A binding site built from exposed β-strands poses a mixed chemical problem. Its backbone offers hydrogen bonds only to a partner in the right register, while its side chains set nonpolar patches directly beside acidic and basic groups. The site studied here belonged to a Tat pathway signal sequence domain protein from Ectothiorhodospiraceae, possibly a single domain of it, and the binder was an 86-residue miniprotein.

The target sequence was: MLVLTAAGAQPGEVAVELNRLDNRDNGNCRAYMVFENGSDQHFSVFQLDLVLFDGDGIIEQRLAVEAGPLDAGKTVVKLFDIEGLGCDRIGRILLNAVIECRTENGPAEGCTRRTRVSARTETPFFK

The starting binder was: MDDDDYNGFAYVEENGISKYEMMIDDDLFAVIAVPPTDEPTGTLTYWLEDDDGNKLSEEETAPFNKDDKDQIRRIFRKVIKKLEEQ

In silico complex, binder last:
């Protein structure tokens, strides 16, 4: 008997969920991102390199997001405005890399590999 | 020990200008602009905006050093501290 389970955050992983996208009256798209730090490390720096595609799969924008600080073992919500691009113009979002992550022990390696992404929106968020 | 007192921020590059934006509240943003330069040091500017991009403050200046990875975070921390004193 095989039971397929969705893996939750494994030890040492960070889960990033695209939870909500709100169109703003000014034409911006406000992203609500949920960060679950499943590790025992505090990240003072956790930089995401995001690539936003339109509905035709063409790159519309590249956005770096500093999500730090992320406290060990905690879940936080961080909000980021995507300027000049309405939410309906975003076909999907790629986490291209975690550009930099830094702990109390200095820069860390392998943060892209240690990061899982998901979405509750119709707009996909993938790595 | 206090380098964790900022919110997260977004970074984009427009016309060679590096622009960093931190949401302080639903209708309040801190913005830092770093002009393009080949020099190792220079000057950046920063100010406050509302949700529509209207400036809410005078522009301030600060030293910029290409090799200082923490300078942006320090400026945002100063802005937050100043607002908390109000």
């Amino acid at each position: 008997m095989l039971v397929l389970t969705a893996a939750g955050a494994q030890p040492g992983e960070v889960a990033v969920e695209l939870n909500r996208l709100d169109n703003r009256d000014n034409g911006n798209c406000r992203a609500y991102m949920v960060f679950e730090n499943g590790s025992d490390q505090h990240f003072s720096v956790f930089q995401l390199d995001l690539v936003l595609f339109d509905g035709d799969g063409i790159i519309e924008q590249r956005l770096a997001v500093e999500a730090g600080p992320l406290d060990a073992g905690k879940t936080v919500v961080k909000l980021f405005d995507i300027e000049g691009l309405g939410c309906d113009r975003i076909g999907r979002i790629l986490l291209n890399a975690v550009i930099e992550c830094r702990t109390e022990n200095g820069p860390a390696e392998g943060c892209t590999r240690r990061t899982r992404v998901s979405a509750r929106t119709e707009t996909p968020f993938f790595k | 020990m206090d380098d964790d007192d900022y919110n997260g921020f977004a970074y984009v590059e427009e016309n060679g200008i590096s622009k960093y934006e931190m949401m302080i509240d639903d209708d309040l943003f801190a913005v830092i602009a770093v002009p393009p330069t080949d020099e190792p040091t220079g000057t950046l500017t920063y100010w406050l905006e509302d949700d529509d991009g209207n400036k809410l403050s005078e522009e301030e200046t600060a030293p910029f050093n290409k090799d200082d990875k923490d300078q942006i975070r320090r400026i945002f921390r100063k802005v937050i501290k100043k607002l908390e004193e109000q």

All structures were computed, and every outcome reflects a prediction about the interface rather than a measured affinity. Each variant was compared with its parent, the best design up to that point. Replacements were always made in the binder.

The first variant changed Asp70 to Glu in the first helix, where the aspartate formed a salt bridge with target Arg102. In terms of predicted binding, the variant was impaired. No reliable pose emerged, and it was set aside. Since the charge was conserved, the extra methylene may have placed the carboxylate poorly.

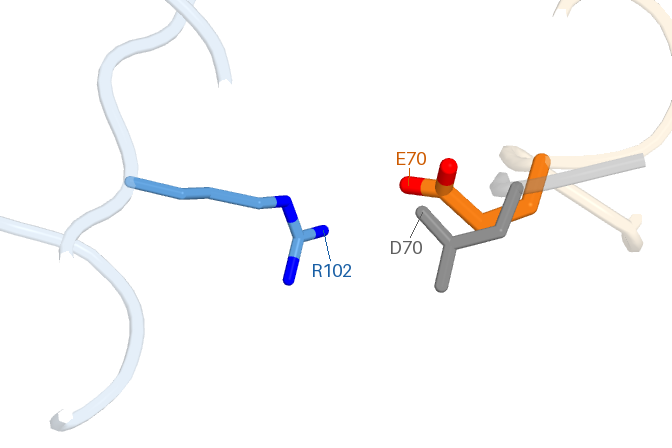
Asp70 to Glu near target Arg102, with the old side chain in gray, the new one in orange and target residues in blue. Throughout, dashed lines are the polar contacts of just the one model drawn; some don't hold up in repeat predictions, and the text doesn't count them.

Glu21, on the second strand, lay against the like-charged target Glu83 and was changed to Arg. Following this replacement, the complex showed improved predicted binding, and the variant became the parent. Arg21 still rested on Glu83 but now formed a salt bridge with it, so repulsion had probably given way to attraction. Elsewhere, binder Asn7 met target Leu79, and binder Asp26 released target Arg30.

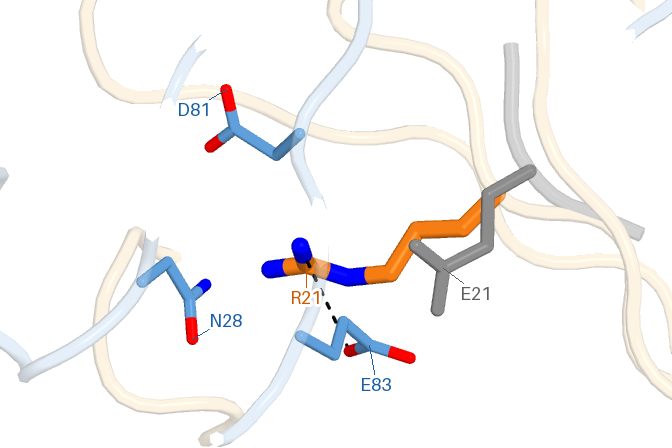
Glu21 to Arg, with target Asn28, Asp81 and Glu83.

Arg21 to Tyr was combined with Met23 to Gln. The arginine had paired with target Glu83, and the methionine had lain across target Arg30 and Leu79. With these replacements in place, predicted binding fell sharply, and the binder could not be placed with confidence. Loss of the charge or of the nonpolar packing could have been responsible.

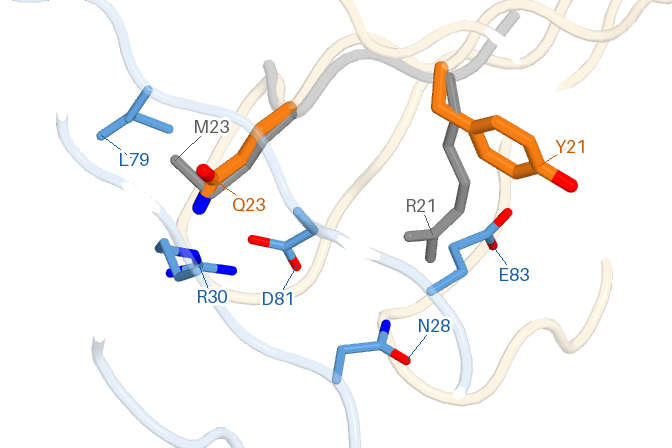
Arg21 to Tyr and Met23 to Gln, overlaid on the parent's pose, with target Arg30, Leu79, Asp81 and Glu83.

Phe9 to Thr was paired with Phe29 to Tyr. Phe9, on the first strand, packed against target Glu66 and hydrogen-bonded to it backbone to backbone, while Phe29, on the third, rested on target Asp81. This binder was predicted to bind far less readily and had no dependable pose. Threonine offers much less packing surface and tyrosine adds a hydroxyl, but their effects could not be separated.

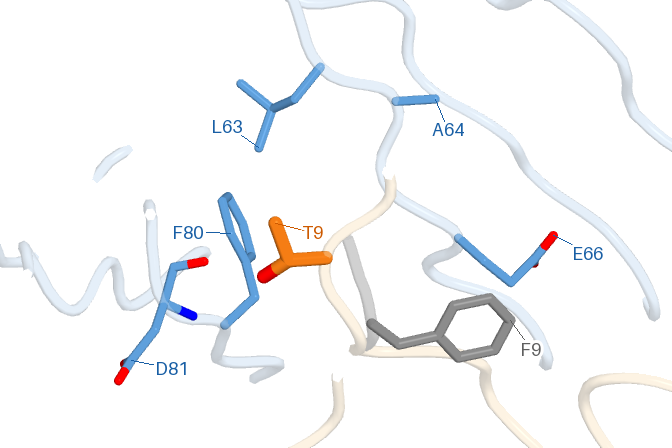
Phe9 to Thr, overlaid on the parent's pose, with target Ala64, Glu66 and Phe80.

Phe9, the partner of target Glu66, was then changed alone, to Arg. The variant was strongly impaired in predicted binding, and its placement was uncertain. A complementary charge apparently could not substitute for a flat, nonpolar ring at this strand pairing.

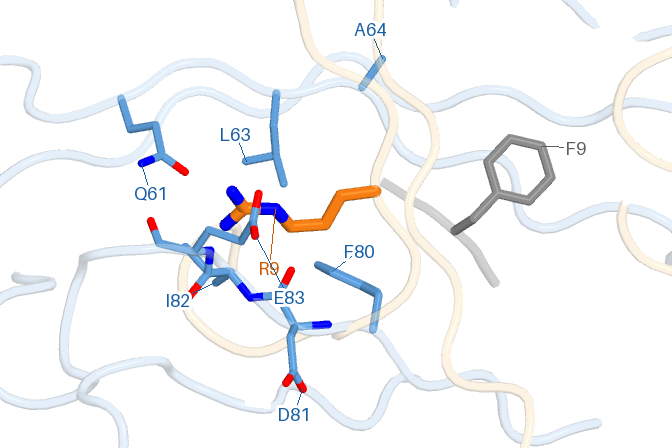
Phe9 to Arg, overlaid on the parent's pose, with target Leu63, Ala64, Phe80 and Asp81.

Gly8, a loop residue whose backbone hydrogen-bonded to that of target Leu79, was changed to Ala. Following the replacement, modelled binding improved, and this variant became the parent. Ala8 packed against target Lys78, although binder Lys19 lost its salt bridge to target Glu83. The methyl group may have filled a small gap or steadied the loop.

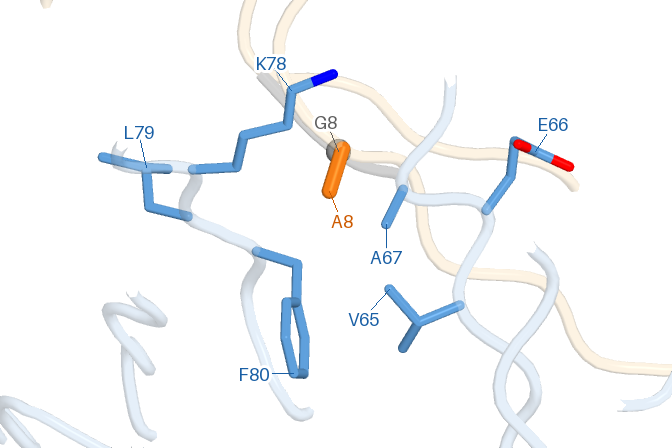
Gly8 to Ala, with target Lys78, Leu79 and Phe80.

Lys19, on the second strand and now without a persistent target contact, was changed to Gly. With glycine in place, predicted binding fell steeply, and no trustworthy pose remained. Direct contacts did not explain this. Glycine may have weakened the strand, or the positive charge may have mattered near the acidic target Glu83.

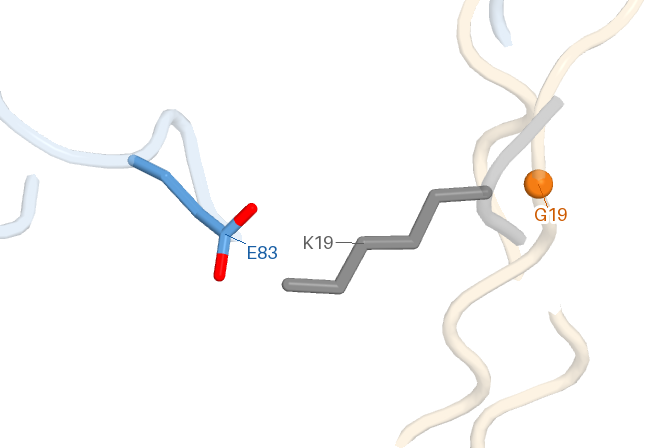
Lys19 to Gly, overlaid on the parent's pose, with target Glu83.

Ala8 to Pro was combined with Ala10 to Asp. These alanines touched target Lys78 and Phe80, respectively. The binder was expected to engage the target far less readily, and no convincing complex was modelled. Proline removes a backbone hydrogen-bond donor, and aspartate would put a charge against an aromatic ring, so either could have been disruptive.

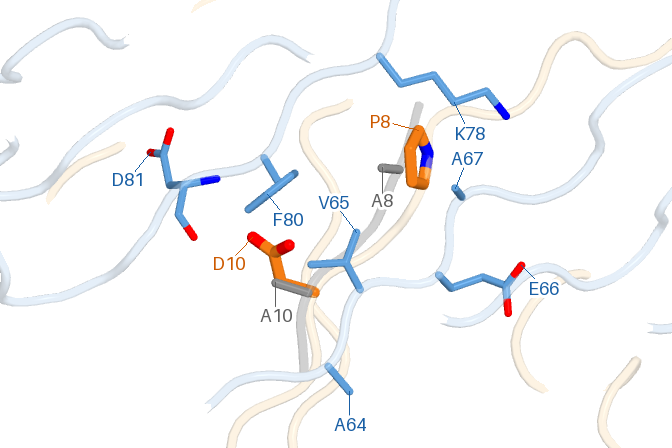
Ala8 to Pro and Ala10 to Asp, overlaid on the parent's pose, with target Glu66, Lys78 and Phe80.

Arg21, which in this parent formed salt bridges with target Asp81 and Glu83, was changed to Asn. Predicted binding was impaired. Asn21 made only a hydrogen bond to Glu83, and binder Ala8 shifted from target Lys78 to Phe80. A short, neutral amide was presumably a poor match for the acidic patch.

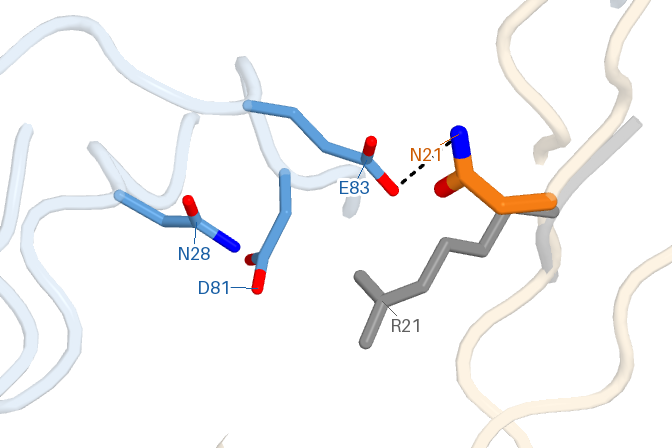
Arg21 to Asn, with target Asn28, Asp81 and Glu83.

Ala8 to Ser was paired with Phe29 to Tyr, altering the residues that touched target Lys78 and Asp81, respectively. Following these replacements, predicted binding was greatly impaired, with no reliable pose. Each added a hydroxyl that may have been costly to bury. Tyr29 had now appeared in two unfavorable variants, but never alone, so its role remained unproven.

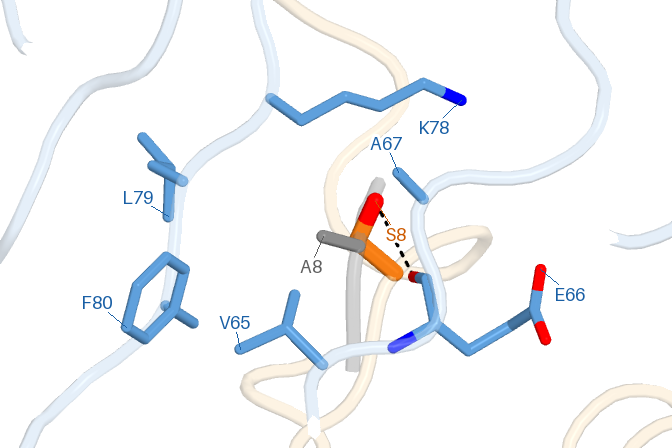
Ala8 to Ser, with target Lys78, Leu79 and Phe80.

Asn7, a loop residue that lay against target Leu79 and hydrogen-bonded to its backbone, was changed to Leu. With leucine in place, predicted binding fell. Leu7 made no lasting contact, although binder Asp26 regained target Arg30. The amide had probably anchored the loop in a way that a nonpolar group of similar size could not.

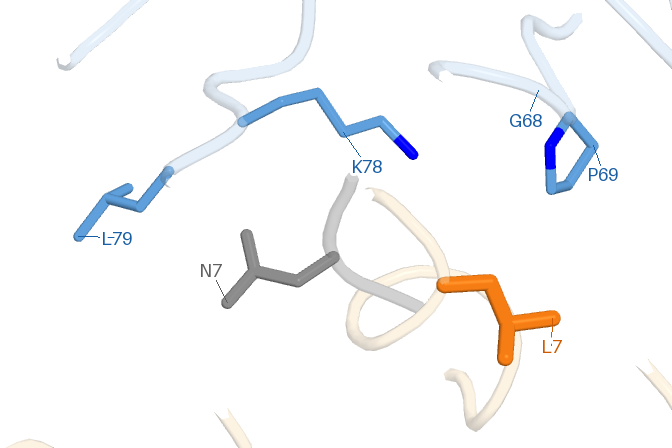
Asn7 to Leu, with target Pro69, Lys78 and Leu79.

Asp51 was changed to Gly. This loop aspartate formed salt bridges with target Arg24 and Arg30, lay near the like-charged target Asp81, and hydrogen-bonded through its backbone to target Asn26. The binder was predicted to bind less readily. Of these contacts, only the backbone bond survived. Binder Asp26 paired with Arg30, but this apparently did not make up for the missing carboxylate.

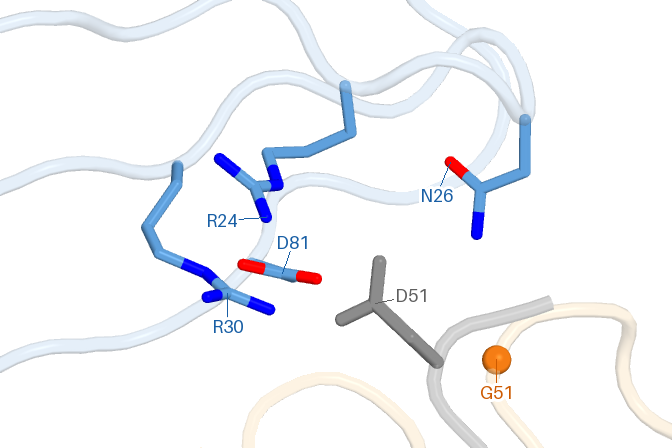
Asp51 to Gly, with target Arg24, Asn26, Arg30 and Asp81.

Asp4 to Asn was combined with Asp51 to Asn. Asp4 lay near the like-charged target Asp71, and Asp51 paired with target Arg24 and Arg30. In predicted binding, the variant was impaired. Asn4 had no regular partner, Asn51 hydrogen-bonded to target Asn26 and Arg30, and binder Asp26 engaged the arginines. The result agreed with a preference for negative charge at position 51, though Asn4 may have contributed.

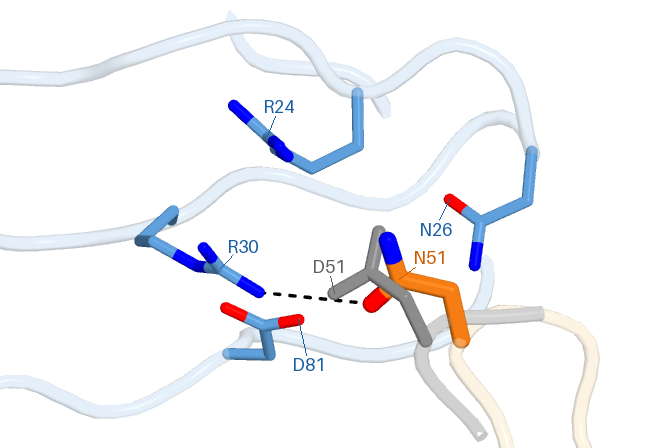
Asp51 to Asn, with target Arg24, Asn26, Arg30 and Asp81.

Tyr11, on the first strand, packed against target Ala64 and paired with its backbone; it was changed to Ile. Following the replacement, the complex showed improved predicted binding and became the parent. Ile11 kept the same contacts, and binder Lys19 recovered its salt bridge with target Glu83. The β-branched side chain, well suited to strands, may have stabilized the pairing.

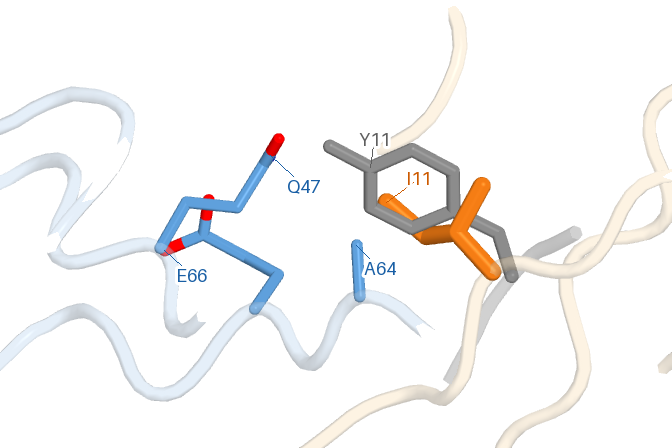
Tyr11 to Ile, with target Gln47, Ala64 and Glu66.

Phe9, still packed against and backbone-paired with target Glu66, was changed to His. With histidine in place, predicted binding fell. His9 retained those contacts, and binder Asp4 gained a salt bridge with target Lys74, so the contacts did not account for the decline. Together with the threonine and arginine variants, this suggested a preference for a large, nonpolar ring.

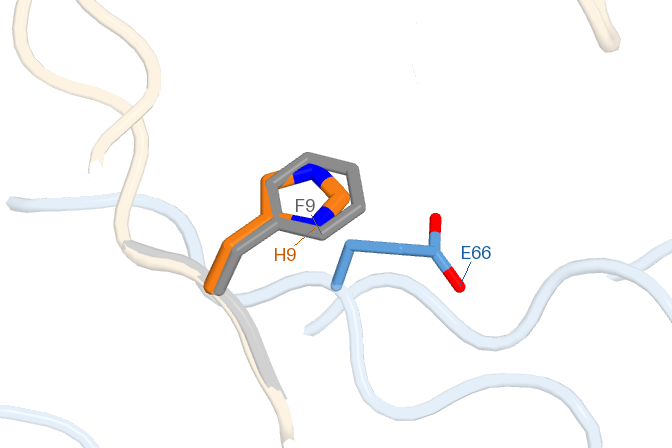
Phe9 to His, with target Glu66.

Arg21, the partner of target Asp81 and Glu83, was changed to Trp. This binder was predicted to bind less readily. Trp21 lay against Glu83 without any salt bridge, and binder Lys19 also lost its pairing with that residue. Bulk did not seem to replace charge, since arginine had outperformed every acidic or neutral alternative tried here.

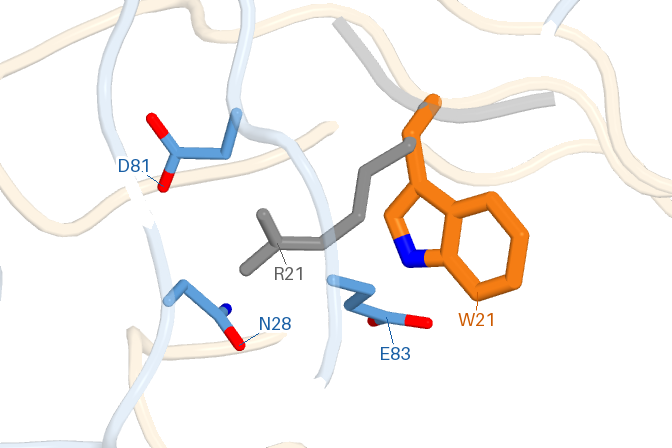
Arg21 to Trp, with target Asn28, Asp81 and Glu83.

Tyr6 to Trp was combined with Val12 to Thr. Tyr6, in the N-terminal loop, hydrogen-bonded through its backbone to target Lys78, and Val12, on the first strand, only grazed target Leu63. Predicted binding was greatly improved, and the variant became the parent. The new residues made the same contacts as the old, leaving the gain unexplained and attributable to neither replacement alone.

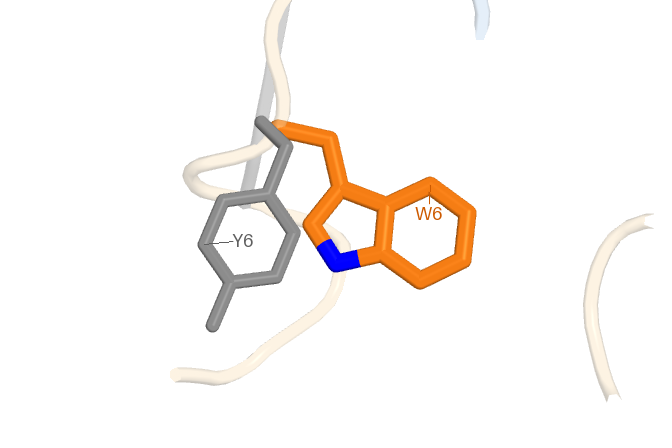
Tyr6 to Trp, with no target residue close enough to be drawn.

Ala8, which now rested on target Phe80, was returned to Gly. Following this replacement, predicted binding was impaired, and the parent was retained. Gly8 restored the backbone hydrogen bond to target Leu79 but gave up the packing against Phe80. This mirrored the earlier change and supported the inference that the methyl group was useful.

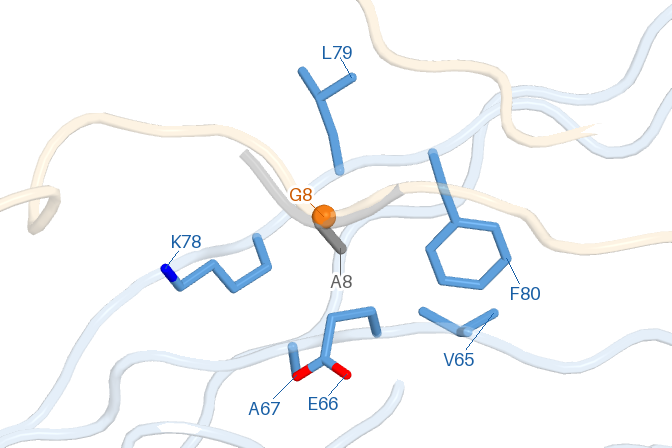
Ala8 to Gly, with target Lys78, Leu79 and Phe80.

The best design overall carried Tyr6 to Trp, Gly8 to Ala, Tyr11 to Ile, Val12 to Thr and Glu21 to Arg. Its interface was modelled with confidence, and its predicted binding was far better than that of the starting binder.

Its sequence was: MDDDDWNAFAITEENGISKYRMMIDDDLFAVIAVPPTDEPTGTLTYWLEDDDGNKLSEEETAPFNKDDKDQIRRIFRKVIKKLEEQ

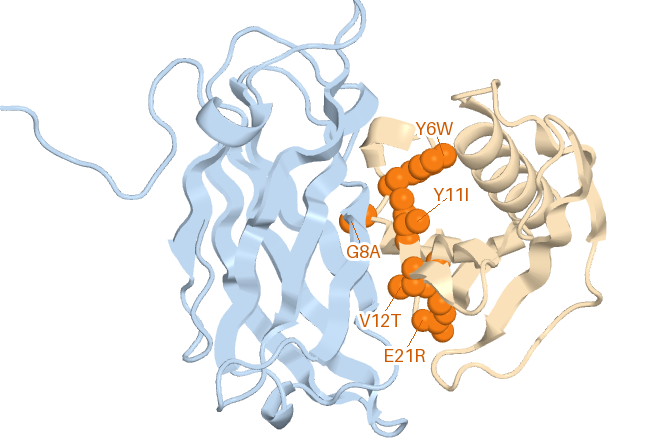
The final complex, with the target in pale blue, the binder in pale orange and side chains differing from the start as orange spheres.

Overall, the predictions favored a binder that paired its first strand with target Ala64 and Glu66, using phenylalanine at position 9 and isoleucine at 11. In the preceding loop, they favored an amide at 7 for the backbone of target Leu79 and a small methyl group at 8 beside target Lys78 and Phe80. Trp6 and Thr12 were favored as a pair. Around this core, the preferred charges complemented the target: Arg21 and Lys19 toward the acidic patch of Asp81 and Glu83, Asp51 toward Arg24 and Arg30, and the short Asp70 toward Arg102.

The predictions disfavored acidic or neutral residues at binder position 21, polar or charged ones at 9, leucine at 7, glutamate at 70, and glycine at 8, 19 or 51. They also supported keeping Ala10, Met23 and Phe29 nonpolar, although more tentatively, because these were only ever replaced alongside another residue.